Interviewer: What is the target, and where does the binder sit?

Designer: It is a DUF2857 domain-containing protein from Pasteurellaceae. A 65-residue minibinder lays two helices across a site of helices and loop, where glutamates border a hydrophobic patch. All structures and binding changes here are computed, not measured.

Interviewer: The target sequence is: MHTSINQAVIGYVATQLKNGNLQCCEKLGFTENELRAINNMSINEYLYLCQSAPQFFKVDINHQLLSKLLENAKEDRQQDKIQNKALALEASIEMMQAFFGMSTSEVSGRRRLLGKTEKKGRKKHCSEEVAAKLWIRWQELRLAIGSLDSMEALDSYMLLAEEFQISLATVWNQITAWENEGLTKVKTDKK

The starting binder is: SREEKLRRLQFIKLNVEFLTEKLKKAIRKLMNGEGSAQETKGIIRTILVFIRHFLEQAIEIVDAM

Predicted structure:
């Protein structure tokens, strides 16, 4: 069903009236009589306004505020790019939660927005040969990484996923398993 | 460069030493009958495969010197 902009405005007004916020509706230009009529309208009157009636309001954009808000949103774009790259490399929900604090619903929504339709998936299996090469590469990178939960570690996991053409989730799970088993803690000279 | 090759050989040496220590522990666990023998055999095999790859790399480096 097509949702008109009238429906969005009426929905906002109805919500504010339930909360007792008449002042915000009056700031939009509604009269008290109009607010009472909206509050008491029948379902048929509601459907007419939402589906059939012409747009009953004018929109005035605050361009200065919108420009400032768009500039502020720029800083969030770099984090979004890293998140999108991780999802494109097939990070698990657990991984997205661990590194970015994303909920299951946020991850599912983001995957849908990226247009991930499947069939171009990365290998989710690490053959014995690939596992050995992955382990060796991890030893080369491991010494420069302090915390396995850091963004530096995530960058290394993503590099490895690209290098070996396996999913990011597989890389993370394999490395986590090796770290938990103590198979990757090569001692450095501590003098 | 020659210096880089020597650095890579040292890296291989350190990792083979580490893997050998882990192998000794896994073999001891298998001999003592601790835990799942099938899992322990899998771990031993994994360690041996890792060592093999390092030795193959070391041979290539020596051949190139």
């Amino acid at each position: 069903m097509h949702t008109s902009i009238n429906q969005a405005v009426i929905g906002y007004v109805a919500t504010q009236l339930k909360n007792g916020n008449l002042q915000c509706c009056e700031k939009l230009g509604f009269t008290e009589n109009e607010l009472r009529a909206i509050n008491n309208m029948s379902i048929n009157e509601y459907l007419y306004l939402c589906q059939s009636a012409p747009q009953f309001f004018k929109v005035d954009i605050n361009h200065q505020l919108l420009s400032k808000l768009l500039e502020n949103a720029k800083e969030d774009r770099q984090q979004d790019k890293i998140q999108n790259k991780a999802l494109a490399l097939e990070a698990s929900i657990e991984m997205m939660q661990a590194f970015f604090g994303m909920s299951t619903s946020e991850v599912s929504g983001r995957r849908r927005l990226l247009g991930k339709t499947e069939k171009k998936g990365r290998k989710k299996h690490c053959s014995e040969e690939v596992a050995a090469k992955l382990w060796i590469r991890w030893q080369e990178l491991r010494l420069a990484i302090g915390s396995l939960d850091s963004m530096e570690a995530l960058d290394s996991y993503m590099l490895l996923a690209e290098e070996f053409q396996i999913s990011l989730a597989t890389v993370w799970n394999q490395i986590t398993a090796w770290e938990n088993e103590g198979l990757t803690k090569v001692k450095t000279d501590k003098k | 460069s020659r210096e880089e090759k020597l650095r890579r050989l040292q890296f291989i040496k350190l990792n083979v030493e580490f893997l050998t220590e882990k192998l000794k522990k896994a073999i001891r666990k298998l001999m003592n009958g601790e835990g799942s023998a099938q899992e322990t055999k899998g771990i031993i095999r994994t360690i041996l495969v890792f060592i093999r790859h390092f030795l193959e790399q070391a041979i290539e480096i020596v051949d190139a010197m």

What happens with glycine in place of the binder's Phe11 and asparagine in place of its Phe50?

Designer: Computed binding goes down against the parent, meaning the best design so far. In the parent, Phe11 rests against target Gln139 and Glu140, and Phe50 against target Ala132, Trp135 and Trp178. This candidate cannot be placed reliably. Losing aromatic packing probably hurts, but neither swap can be blamed alone.

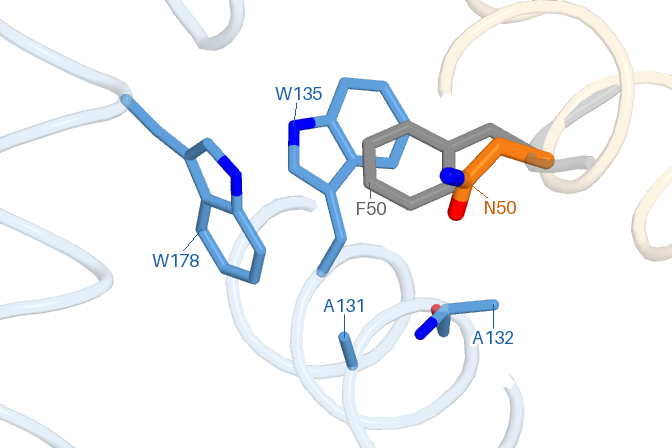
Asparagine (orange) in place of Phe50 (gray), overlaid on the parent's pose, with target Ala132, Trp135 and Trp178 in blue. Each close-up shows one of several predicted models, with close polar atoms joined by dashes; a bond that most other predictions lack is treated as absent in the text.

Interviewer: And leucine in place of Asn15?

Designer: Computed binding holds about level, so the parent stays. Asn15 meets target Gln139, whereas leucine reaches target Trp135 and Val186. Other contacts form too, but binder Phe11 loses its packing, which may cancel the gains.

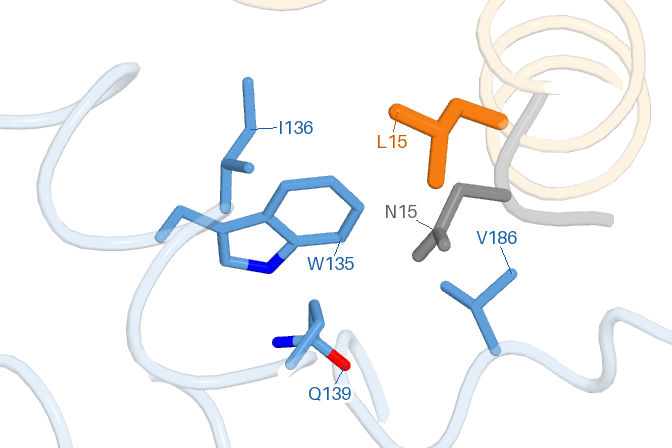
Leucine in place of Asn15, with target Trp135, Gln139 and Val186.

Interviewer: What about phenylalanine in place of Leu19, with leucine in place of Phe50?

Designer: That pair sends computed binding down. Both original residues touch target Trp135, and the new arrangement is uncertain. The ring and the branched chain apparently cannot simply trade places.

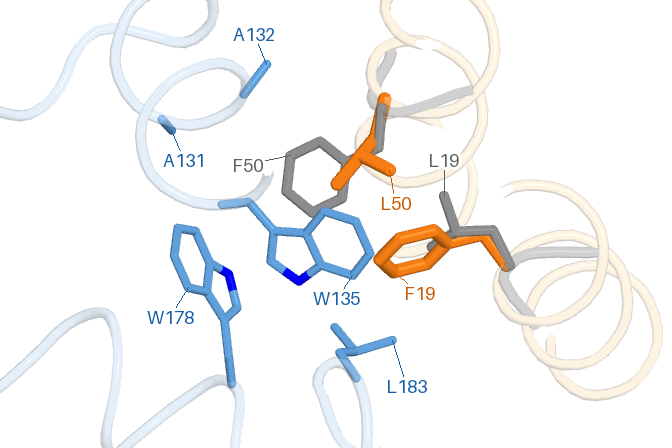
Leucine in place of Phe50 and phenylalanine in place of Leu19, overlaid on the parent's pose, with target Trp135, Trp178 and Leu183.

Interviewer: Tryptophan in place of Phe50, and glycine in place of Arg52?

Designer: Computed binding goes down again, with no dependable placement. Tryptophan may crowd the space Phe50 fills, while glycine removes Arg52's salt bridge to target Glu129 and may loosen the helix. Either could be responsible.

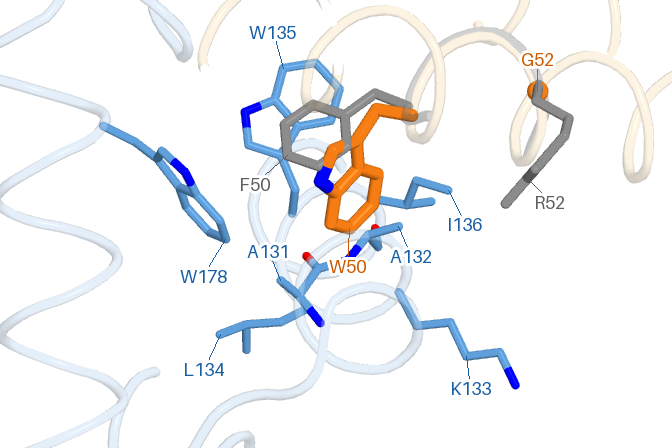
Tryptophan in place of Phe50 and glycine in place of Arg52, overlaid on the parent's pose, with target Ala132, Trp135 and Trp178.

Interviewer: How about glutamate in place of Leu14 and lysine in place of Arg45?

Designer: Computed binding goes up, and this candidate becomes the parent. Leu14 has no lasting target contact, whereas glutamate grazes the oppositely charged target Lys185. Lys45 keeps the salt bridge to target Glu128, and binder Asn15 gains a hydrogen bond to target Gln139. The swaps' contributions cannot be separated.

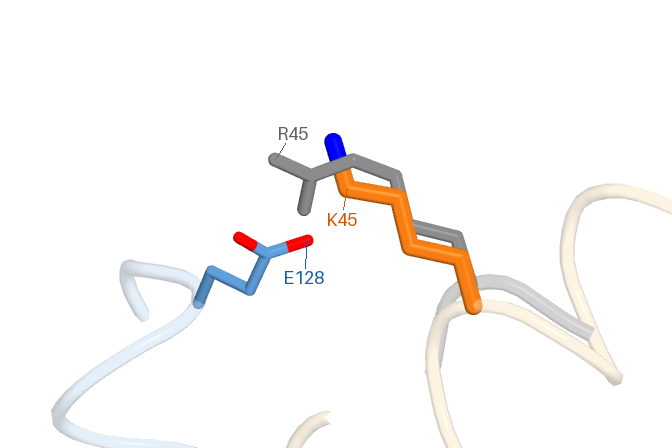
Lysine in place of Arg45, with target Glu128.

Interviewer: Arginine in place of Gly42?

Designer: Computed binding goes up sharply, and the swap is kept. Glycine offers the target no side chain, while arginine forms a salt bridge with target Glu181. That pairing apparently outweighs binder Glu39 now lying near the same negative charge.

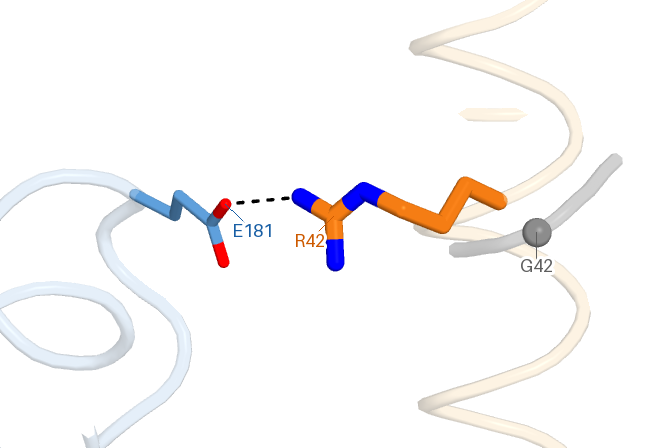
Arginine in place of Gly42, with target Glu181.

Interviewer: What comes of valine in place of Ile47 and tyrosine in place of His53?

Designer: There is little change in computed binding, and neither is kept. The shorter valine only skims target Leu183, which isoleucine presses against. Tyrosine covers target Glu129 and Ala132 much as histidine does.

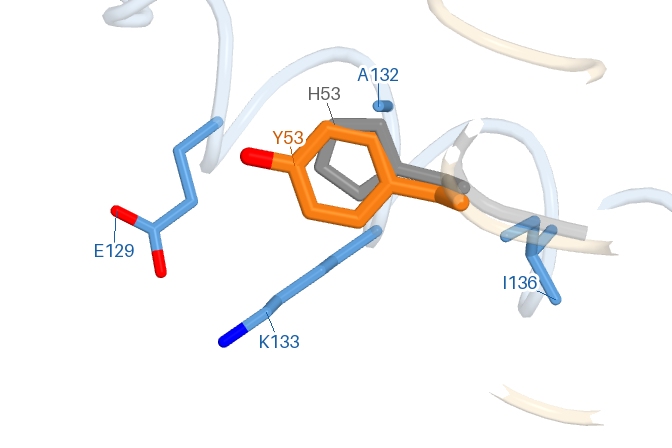
Tyrosine in place of His53, with target Glu129 and Ala132.

Interviewer: And asparagine in place of Arg42?

Designer: It takes computed binding down. Short, neutral asparagine loses the salt bridge to target Glu181, which supports the idea that arginine's reach and charge matter here. Arg42 stays.

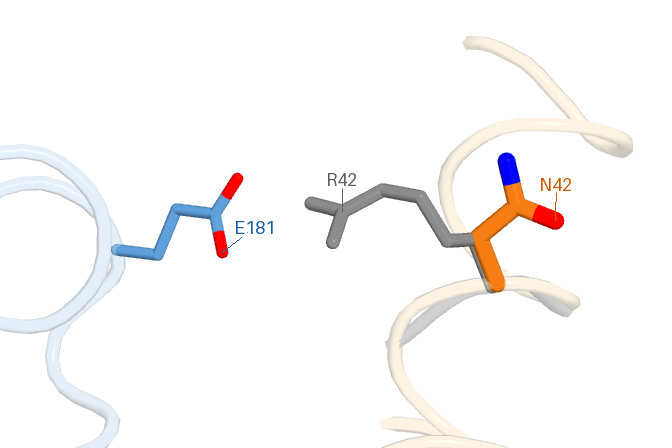
Asparagine in place of Arg42, with target Glu181.

Interviewer: Tryptophan in place of Phe11?

Designer: Computed binding goes up, giving a new parent. Tryptophan keeps phenylalanine's contacts with target Gln139 and Glu140 and extends to target Ile136. The larger ring probably buries more hydrophobic surface.

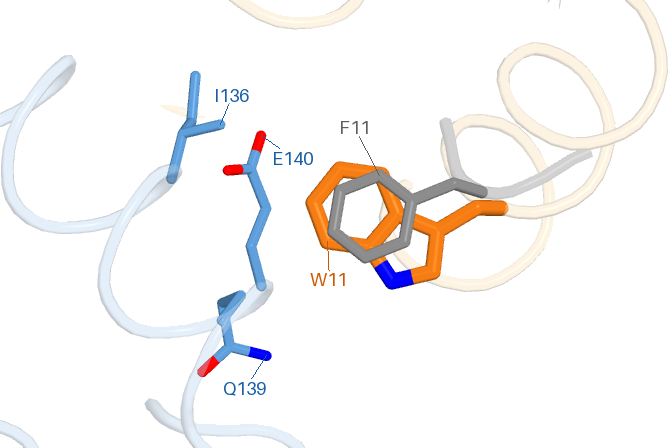
Tryptophan in place of Phe11, with target Ile136, Gln139 and Glu140.

Interviewer: What about glutamine in place of Phe18, with methionine in place of Gln57?

Designer: Computed binding goes down steeply. Phe18 lies along the target's loop at Leu183, Thr184 and Lys185, while Gln57 only brushes target Ile136. The candidate has no trustworthy pose. Losing the ring seems the likelier cause, though the pair cannot prove it.

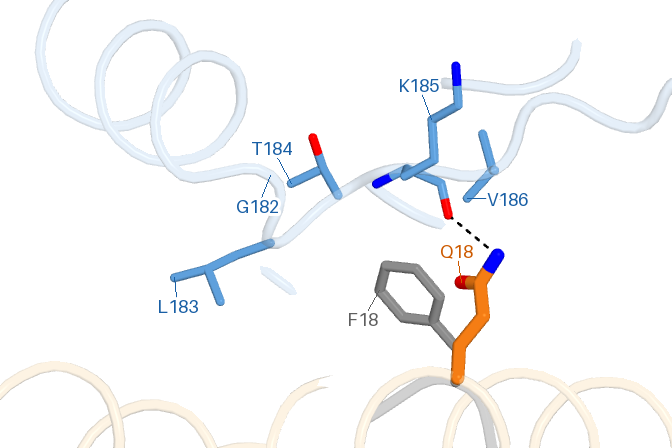
Glutamine in place of Phe18, with target Leu183, Thr184 and Lys185.

Interviewer: Isoleucine in place of Val49, and valine in place of His53?

Designer: Computed binding is essentially unchanged, so the parent stands. Position 49 still leans on target Glu128. Val53 keeps target Ala132 and exchanges histidine's hydrogen bond to target Glu129 for contact with target Ile136, while binder Glu56 sits near Glu129's like charge. These effects may balance.

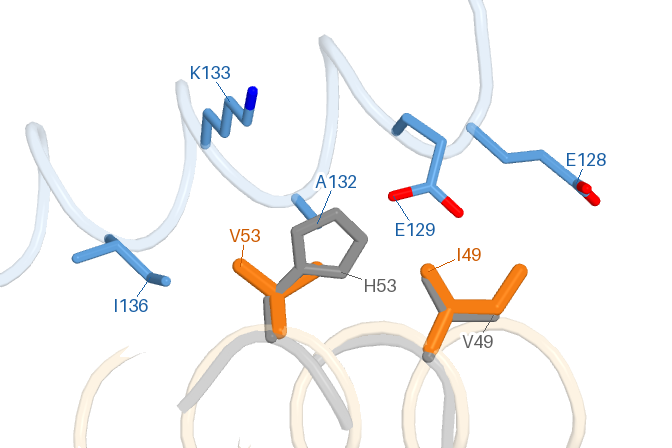
Valine in place of His53 and isoleucine in place of Val49, with target Glu128, Glu129, Ala132 and Ile136.

Interviewer: How do asparagine in place of Glu14 and proline in place of Leu19 fare?

Designer: Computed binding goes a long way down. Both positions keep their target partners, Lys185 and Trp135 respectively, and binder Asn15 loses its hydrogen bond to target Gln139. Contacts hardly explain so large a fall. Proline, lacking a backbone amide hydrogen, plausibly disrupts the first helix.

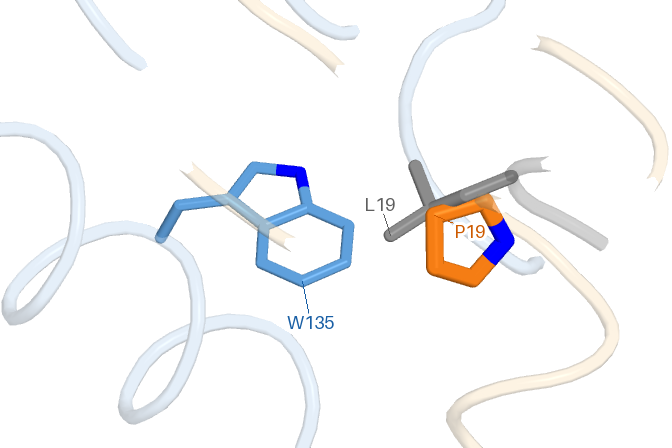
Proline in place of Leu19, with target Trp135.

Interviewer: Isoleucine in place of Thr46?

Designer: With that swap, computed binding goes down. Threonine lightly touches target Trp178 and Leu183. Isoleucine retains only the latter, which binder Ile43 now also meets. These small shifts leave the drop unexplained.

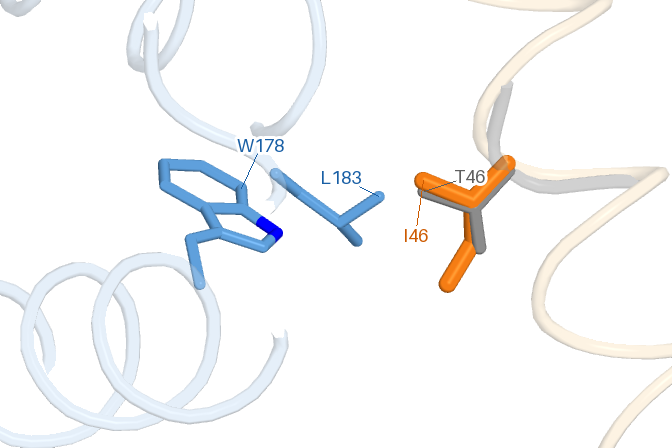
Isoleucine in place of Thr46, with target Trp178 and Leu183.

Interviewer: And methionine in place of Phe18?

Designer: Computed binding goes down here too. Methionine keeps target Lys185 and reaches target Trp135, but gives up Leu183 and Thr184 on the target's loop. A flat ring seems to cover that loop better than a flexible chain.

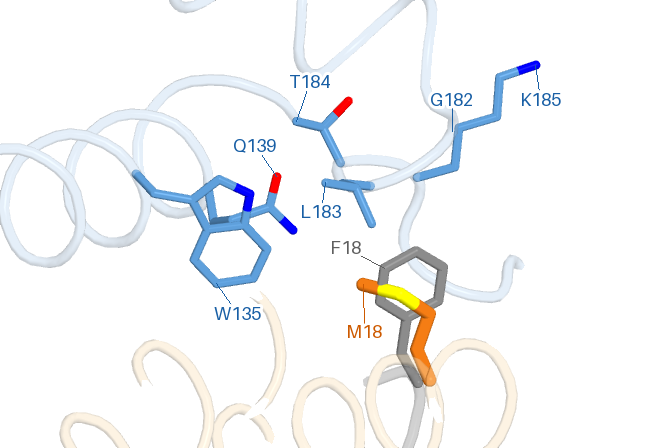
Methionine in place of Phe18, with target Trp135, Leu183, Thr184 and Lys185.

Interviewer: Arginine in place of Lys45, with leucine in place of Phe54?

Designer: Together they bring computed binding up, and both carry forward. Lys45 has only a faint contact with target Glu128 in this parent, whereas arginine makes a salt bridge. Leucine keeps phenylalanine's contacts with target Trp135 and Ile136, and binder Asn15 now also meets Trp135. Charge pairing, a better fit, or both could contribute.

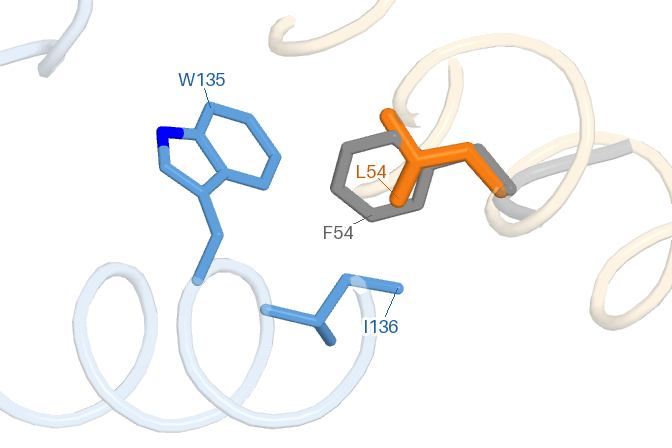
Leucine in place of Phe54, with target Trp135 and Ile136.

Interviewer: What about proline in place of Arg8 and valine in place of Leu54?

Designer: This candidate's computed binding goes down. Proline forfeits Arg8's salt bridge to target Glu140, and valine holds target Ile136 but loses target Trp135. Binder Trp11 also loses its packing, perhaps because proline distorts the helix nearby.

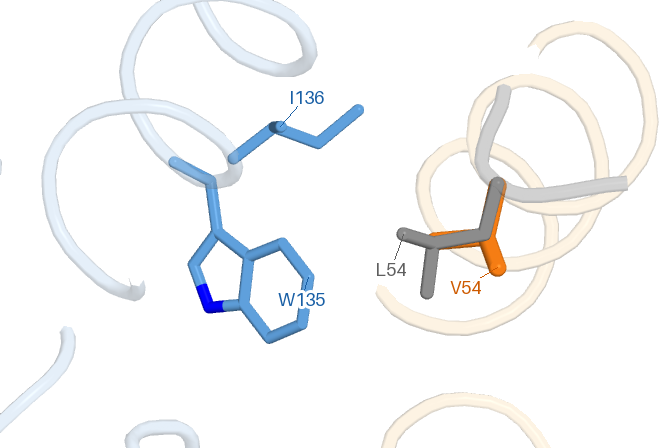
Valine in place of Leu54, with target Trp135 and Ile136.

Interviewer: Isoleucine in place of Leu19, and tyrosine in place of Arg45?

Designer: Computed binding stays about the same, and the parent remains. Isoleucine keeps target Trp135 and adds target Leu183. Tyrosine replaces the salt bridge to target Glu128 with a hydrogen bond and packing. Among other shifts, binder Glu14 gains a salt bridge to target Lys185 and binder His53 loses its hydrogen bond to target Glu129, so the trade may be even.

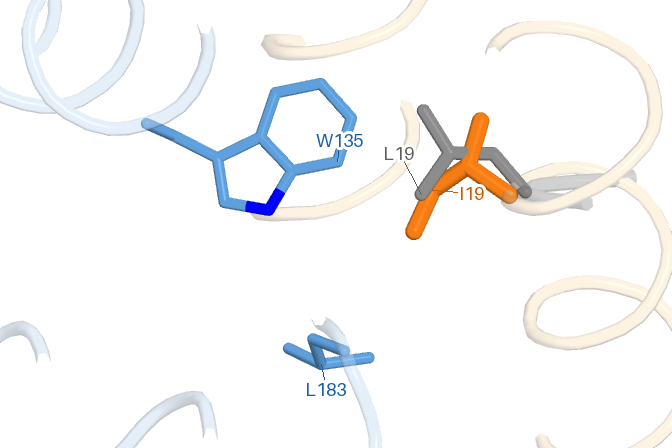
Isoleucine in place of Leu19, with target Trp135 and Leu183.

Interviewer: Which design comes out best overall?

Designer: The one carrying Trp11, Glu14, Arg42 and Leu54, with position 45 back at arginine. Its computed binding is far above the start's, and its interface is predicted with confidence.

Its sequence is: SREEKLRRLQWIKENVEFLTEKLKKAIRKLMNGEGSAQETKRIIRTILVFIRHLLEQAIEIVDAM

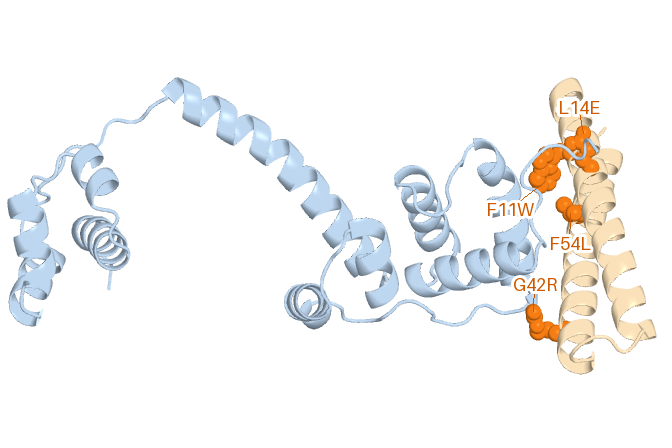
The final complex, with the target pale blue, the binder pale orange and side chains that differ from the start as orange spheres.

Interviewer: So what does this target want from a binder?

Designer: The predictions favor a hydrophobic center, with binder Leu19, Phe50 and Leu54 around target Trp135. They also favor aromatic rings at binder position 18, along the target's loop, and at 11, where tryptophan reaches target Ile136.

Around that center, they favor long, positive side chains facing the target's glutamates. Binder Arg42 with target Glu181 is the clearest case, while binder Arg8, Arg45 and Arg52 pair with target Glu140, Glu128 and Glu129 respectively. Binder positions 15, 45, 47, 49 and 53 appear more tolerant.

The predictions argue against methionine at 18, a short neutral residue at 42 and isoleucine at 46. From paired swaps only, they also discourage replacing Phe50, shrinking Leu54 to valine, or putting proline or glycine into the helices.